Edits to a minibinder against a DUF7793 domain-containing protein from Bacteroidota

Target sequence: MRKIELRAFTTWVGDNEICYTVVKPNAVVELTDAMENTSAVKELSEGKVYPMLVNLKEIKSITKEARDHFAMQNRTPGVNAMALLIKSPSSTIIGNFFLGLHKSSVPAKLFTNEEKAITWLKQFHKK

Starting binder sequence: NKFDYEKYKKFSPKILWFLKGRAEVIADEIKDDGEEELTEEQFDKALSIIEPVLKNVKKNDEEFSKFSLDELKELFRDLLEYVFNN

Backbone model:
Amino acid sequence: MRKIELRAFTTWVGDNEICYTVVKPNAVVELTDAMENTSAVKELSEGKVYPMLVNLKEIKSITKEARDHFAMQNRTPGVNAMALLIKSPSSTIIGNFFLGLHKSSVPAKLFTNEEKAITWLKQFHKK
Amino acid sequence: NKFDYEKYKKFSPKILWFLKGRAEVIADEIKDDGEEELTEEQFDKALSIIEPVLKNVKKNDEEFSKFSLDELKELFRDLLEYVFNN
């Protein structure tokens, strides 16, 4: 399994055909980080399309520009759905991230439970 | 069943998206196996969970700030009931 280590993320495609992006502890995710993640996902996907699990449990914050990069108009290459894993249902820090995805070109949904997130993402597997 | 979007047409798609997503994750946290309907205790618990989230988004988003906390709670309660049953 090949993992790409970026400034703010660790990203890989798991054996279950889910693309994982895990935000590093206390990361402030900026536009350049979001762009690097898009490039990493494109490289890892190798022309295929995967649902993505974005683990936000340890994030410190995300800038508006970074959030808009993930949300705006076009699919991230190689991604057809996003599950956002948050620490608790009352989390306010990453609520702004979810709010920015209301116009996302792909389905997006919040979870506190990783197993439930994976089950939901598997609905988007290509046959 | 279906959510009554006409009752809440004053709220933008952004507000509906946000509160529905929060209702979904909160319902997952509070729902016991085999339950068919929310109890009043579960509603009270869910409202206590969403209140700090609503206060935060009202402080940080002009569209949300146009509505009272009570108006947003009313919408949240109906969305929660809808997602709990679906």
């Amino acid at each position: 399994m090949r993992k790409i280590e970026l400034r703010a993320f660790t990203t890989w495609v798991g054996d279950n055909e889910i693309c994982y992006t895990v935000v590093k502890p206390n990361a402030v995710v900026e536009l350049t980080d979001a762009m690097e993640n898009t490039s990493a996902v494109k490289e890892l996907s190798e022309g295929k399309v995967y649902p993505m699990l974005v683990n936000l449990k340890e994030i410190k914050s995300i800038t508006k520009e970074a959030r808009d990069h993930f949300a705006m108009q076009n699919r991230t290459p190689g991604v057809n759905a996003m599950a956002l894993l948050i620490k608790s249902p009352s989390s306010t820090i990453i609520g702004n991230f979810f709010l920015g995805l209301h116009k996302s070109s792909v389905p997006a949904k919040l979870f506190t439970n990783e197993e439930k997130a994976i089950t939901w993402l598997k609905q988007f597997h290509k046959k | 069943n279906k959510f009554d979007y006409e009752k809440y047409k004053k709220f933008s798609p952004k507000i509906l998206w946000f509160l529905k997503g929060r209702a979904e994750v909160i319902a997952d946290e509070i729902k016991d196996d085999g339950e068919e309907e929310l109890t009043e205790e579960q509603f009270d618990k869910a409202l206590s969970i969403i209140e700090p989230v609503l206060k935060n988004v009202k402080k940080n988003d002009e569209e949300f700030s146009k509505f009272s906390l009570d108006e947003l709670k009313e919408l949240f309660r109906d969305l929660l009931e809808y997602v709990f049953n679906n």

The target site comprises a loop (Pro89 to Ser91), a largely hydrophobic helical face (Gly95, Phe98, Leu99, His102), a strand (Lys109 to Phe111), and nearby Thr112 and Lys116. The binder meets it mainly with helix 1, supported by helix 2. Binder residues named here are numbered below 70, target residues above 80. All structures and binding effects are computed predictions, not laboratory measurements. Each mutant is compared with the baseline, the best design so far.

A46G removes a helix 2 methyl group that has no steady target contact. Binding under A46G is predicted to be preserved. Gly46 makes no steady contact either, and the starting design remains the baseline.

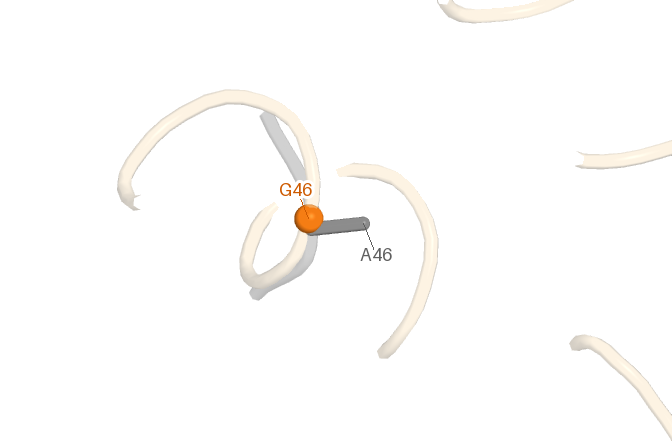
A46G, with no target residue near enough to draw; close-ups show old side chains gray, new ones orange and target residues blue. Each close-up shows one of several predicted models, with close polar atoms joined by dashes; the discussion ignores those that don't recur across predictions.

W17F, E24Q and V25I alter helix 1. Trp17 packs on target Phe98, Leu101, His102 and Ala108 and hydrogen-bonds to the Phe98 backbone; Glu24 touches Lys109; Val25 lies against Pro89 and Leu110 through Thr112. Summary for this mutant: a predicted setback. No reliable pose emerges, so the cause cannot be located.

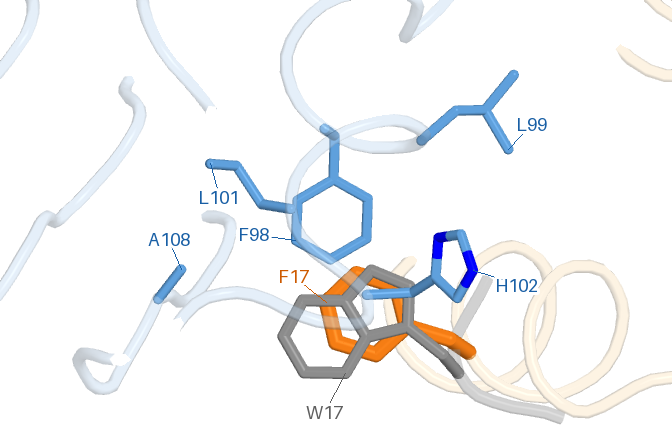
W17F with target Phe98, Leu99, Leu101, His102 and Ala108.

K14Q neutralizes a helix 1 lysine resting on target Leu99 and His102. The edit leaves an equally good binder, by prediction, and is not kept. Gln14 touches the same residues, suggesting that the charge matters little here.

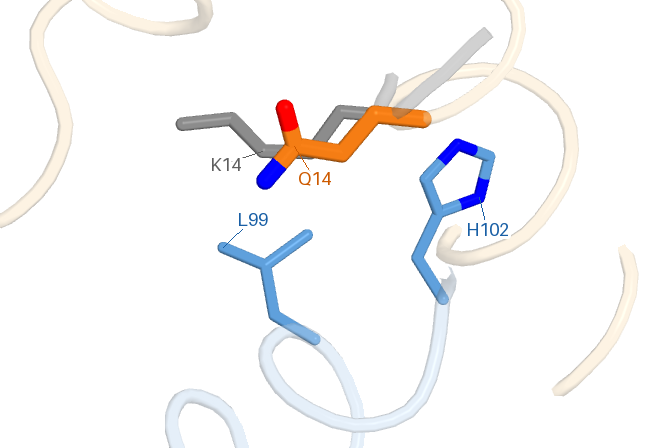
K14Q with target Leu99 and His102.

R22P replaces a helix 1 arginine that hydrogen-bonds to the backbone of target Pro89 and Ser91 and touches Leu110. The computed consequence is that binding holds, and the baseline stays. The pose shifts, with Pro22 against Ile94 and Phe98. Nonpolar packing may compensate for the lost hydrogen bonds.

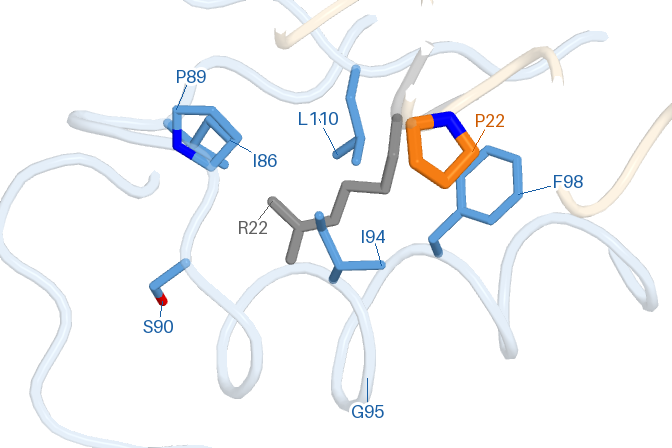
R22P with target Pro89, Ile94, Phe98 and Leu110.

G21P changes a helix 1 glycine that just grazes target Phe98 and Leu110. With G21P applied, predicted binding is greatly reduced. The binder finds no dependable pose. Proline may distort the helix or crowd this close approach, although it is tolerated next door.

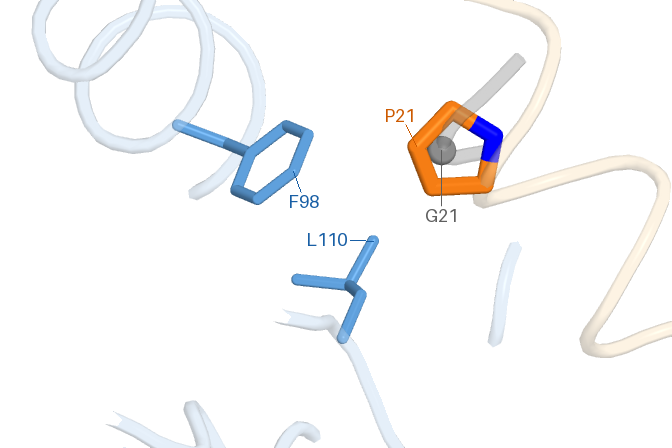
G21P with target Phe98 and Leu110.

E29H, V53L and V57W come together. Glu29 in helix 1 touches target Pro89 and hydrogen-bonds to Thr112; in helix 2, Val53 contacts Ser90 and Val57 brushes Leu99. For this mutant, the model expects binding to fall. His29 keeps the hydrogen bond, Leu53 adds Thr92, and Trp57 only skims Gly95. These contacts do not explain the decline.

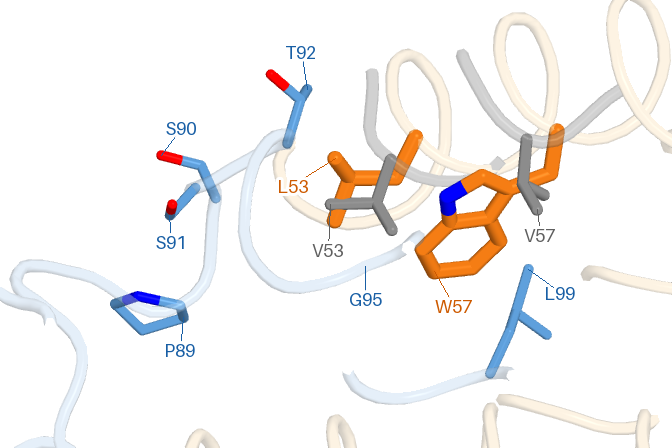
V53L and V57W with target Ser90, Thr92, Gly95 and Leu99.

W17F, V25Y and N56T alter the tryptophan on target Phe98 and His102, the valine on the target strand, and a helix 2 asparagine on Thr92. Binding under these edits is predicted to be severely impaired. No credible pose forms. Tyrosine may be too large for the valine's niche, but it is not tested alone.

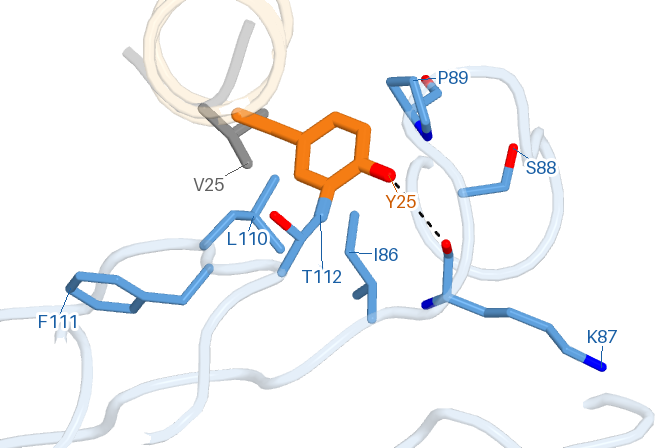
V25Y with target Pro89, Leu110, Phe111 and Thr112.

K14Q, W17D and R22L change the lysine on target Leu99 and His102, the tryptophan around Phe98, and the arginine bonded to the Pro89 loop. Summary for this mutant: a large predicted improvement, and it becomes the baseline. Gln14 keeps Leu99, Asp17 touches His102, and Leu22 lightly meets Pro89, Phe98 and Leu110. Binder Phe18 gains His102 and Ile26 gains Pro89. Removing bulky groups may let helix 1 seat better. K14Q was neutral alone, which points toward the other edits without separating them.

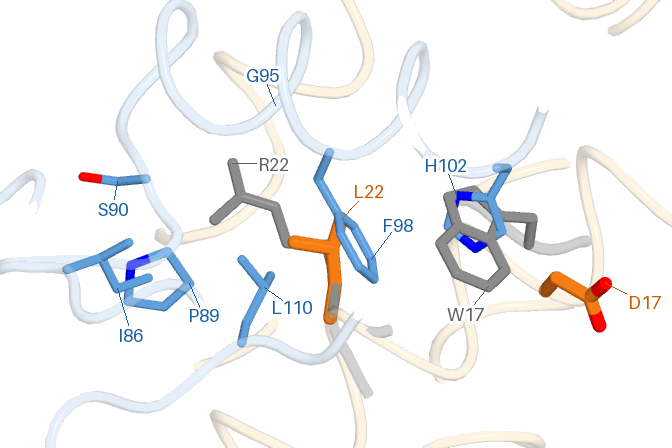
R22L and W17D with target Pro89, Phe98, His102 and Leu110.

Q14K, D28N and P52T act on Gln14, against target Leu99, and on two glancing contacts: Asp28 near Lys116, and Pro52 near Ser90 and Thr92. They leave a far weaker binder, as modelled. Lys14 regains His102 and Thr52 has no steady contact, while binder Phe18 loses Gly95 and His102. Since lysine and glutamine were interchangeable earlier, the lost acid or altered helix 2 geometry may matter more.

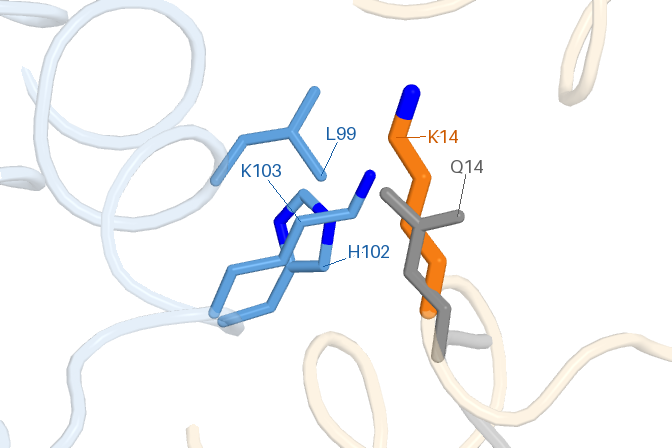
Q14K with target Leu99, His102 and Lys103.

D17E, L22K and N56S replace the aspartate on target His102, the leucine near Phe98, and Asn56, which in this baseline touches Thr92 and hydrogen-bonds to Asn96. The computed consequence is that binding worsens sharply. No pose is trustworthy. Lysine may suit the nonpolar surroundings of position 22 poorly, though any of the edits could contribute.

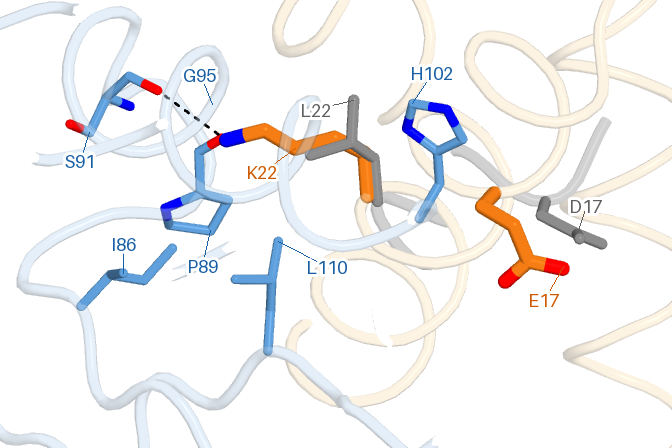
L22K and D17E with target Pro89, Gly95, His102 and Leu110.

D32M removes a helix 1 aspartate that, in this baseline, forms a salt bridge with target Lys116. With D32M applied, predicted binding is much reduced. Met32 only grazes Thr112 and the pose shifts, separating binder Asp17 from His102 and Phe18 from Gly95. Binder Asp28 takes over Lys116, apparently without compensating. The original charge pair probably holds the helix in register.

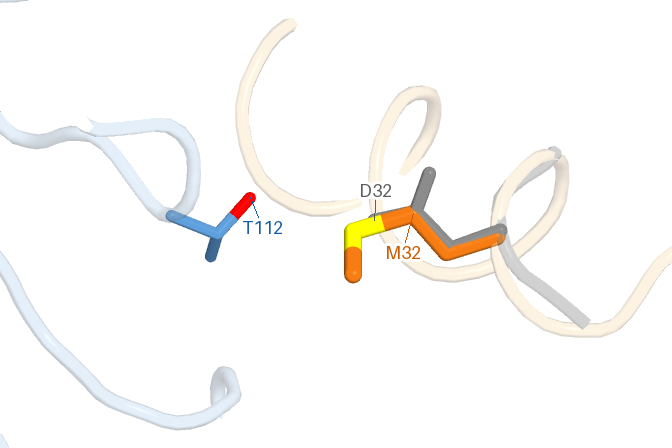
D32M beside target Thr112, with the old binder laid onto the new pose.

E29A, V53I and N56S alter the glutamate bonded to target Thr112, the valine on Ser90, and the asparagine on Thr92 and Asn96. For this mutant, the model expects binding to fall steeply. Ala29 has no steady contact, Ile53 moves to Ser91 and Thr92, and Ser56 keeps its partners. Binder Asp17 and Phe18 both lose His102. The missing Thr112 hydrogen bond is one plausible cause.

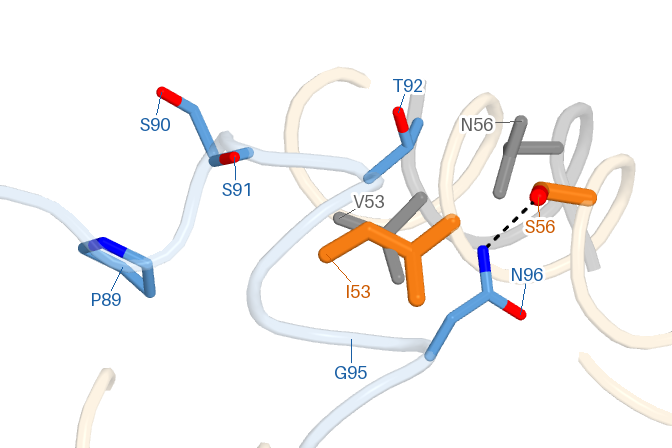
V53I and N56S with target Ser90, Ser91, Thr92 and Asn96.

F18M, I49L and P52A change the helix 1 ring lying across target Gly95, Phe98, Leu99 and His102, the helix 2 isoleucine on Pro89 and Ser90, and the proline beside that loop. Binding under these edits is predicted to be heavily impaired. In a shifted pose, Met18 trades Gly95 and Leu99 for Leu101, Leu49 keeps only Ser90, and Ala52 loses touch. A flat ring may cover the surface at Gly95 better than a flexible chain.

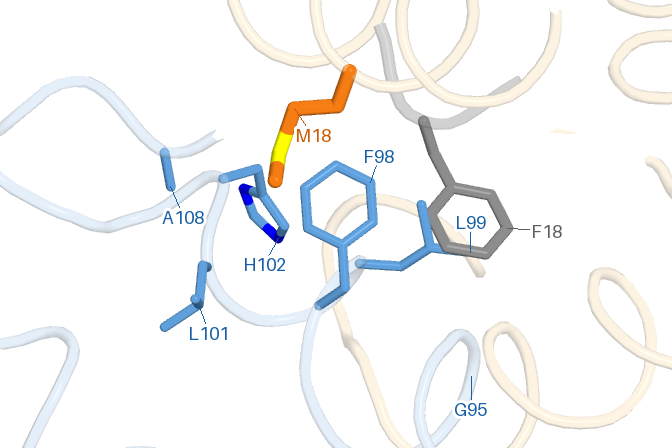
F18M with target Gly95, Phe98, Leu99, Leu101 and His102.

E29W puts an indole in place of the glutamate hydrogen-bonded to target Thr112. Summary for E29W: a large predicted setback. Trp29 packs on Ser88, Pro89 and Thr112 without that bond, and the pose shifts, costing binder Phe18 its Gly95 contact. Extra packing seems a poor substitute for a well-placed polar group.

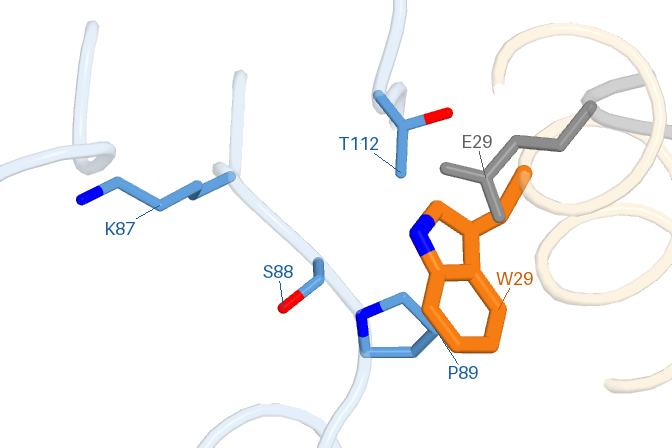
E29W with target Lys87, Ser88, Pro89 and Thr112.

F18I, E24A and I26L alter the ring on the target helix, a glutamate now barely reaching Lys109, and the isoleucine on Pro89. They leave a much weaker binder, by prediction. Ile18 keeps Leu99 and His102 but loses Gly95 and Phe98; Ala24 has no steady contact, and Leu26 retains Pro89. Reduced coverage of the target helix may again contribute.

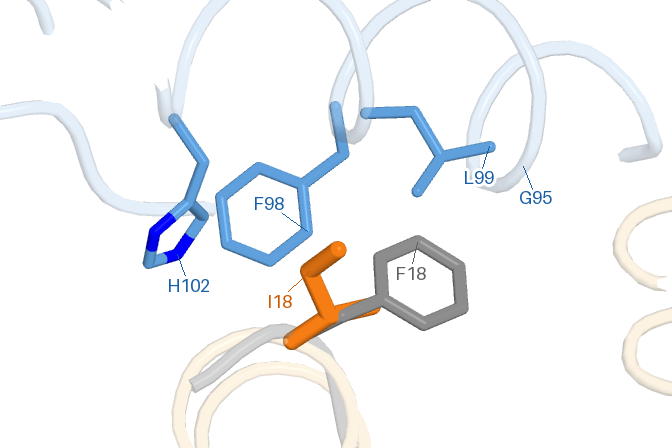
F18I with target Gly95, Phe98, Leu99 and His102.

F18I, E24R and D32F replace the same ring, the glutamate near target Lys109, and the aspartate paired with Lys116. The computed consequence is that binding worsens. The pose shifts, Ile18 lands on Phe98, Leu101 and His102, and neither Arg24 nor Phe32 finds a steady partner. Losing the ring and salt bridge could explain the direction, but not why the decline is milder than with D32M alone.

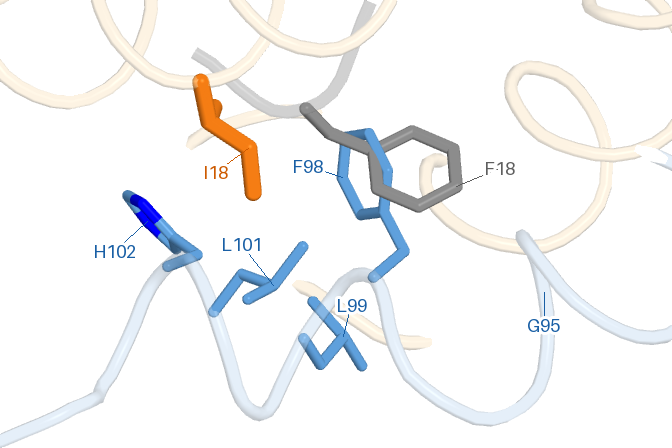
F18I with target Gly95, Phe98, Leu99, Leu101 and His102.

L22Y enlarges the leucine that only brushes target Pro89, Phe98 and Leu110. With L22Y applied, predicted binding is enhanced, and this mutant becomes the baseline. Tyr22 packs on all of them and hydrogen-bonds to the Gly95 backbone, although binder Val25 loses Pro89. The ring probably fills space that leucine left open, while the hydroxyl secures it.

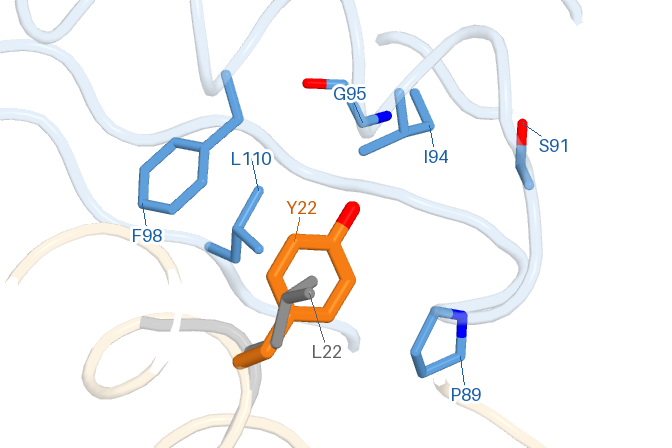
L22Y with target Pro89, Gly95, Phe98 and Leu110.

The best design overall carries K14Q, W17D and R22Y. Its modelled interface is confident, and its predicted binding is far better than the starting design's.

Final binder sequence: NKFDYEKYKKFSPQILDFLKGYAEVIADEIKDDGEEELTEEQFDKALSIIEPVLKNVKKNDEEFSKFSLDELKELFRDLLEYVFNN

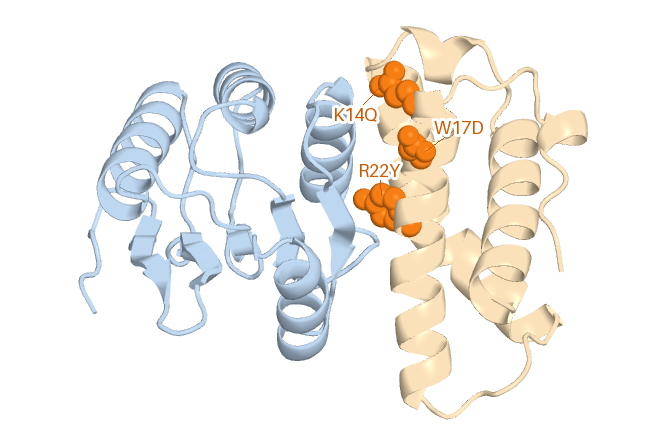
The final complex, with the target pale blue, the binder pale orange, and side chains that differ from the start as orange spheres.

Against this target, the predictions favor a binder helix with an aromatic center and polar anchors toward one end. Tyr22 fits among target Pro89, Phe98 and Leu110 and bonds to Gly95, while Phe18 covers Gly95, Phe98 and Leu99. Binder Val25 and Ile26 add compact hydrophobic packing on the strand and Pro89. Position 32 favors an acid for Lys116, and position 29 favors glutamate beside Thr112. The short Asp17 suits target His102, at least alongside the other retained edits. From helix 2, Ile49, Val53 and Asn56 support the Pro89 loop and adjoining helix.

The predictions argue against proline at binder position 21, tryptophan at 29 and methionine at 32. Replacing Phe18 with an aliphatic residue also looks unfavorable, although that evidence comes only from combined edits.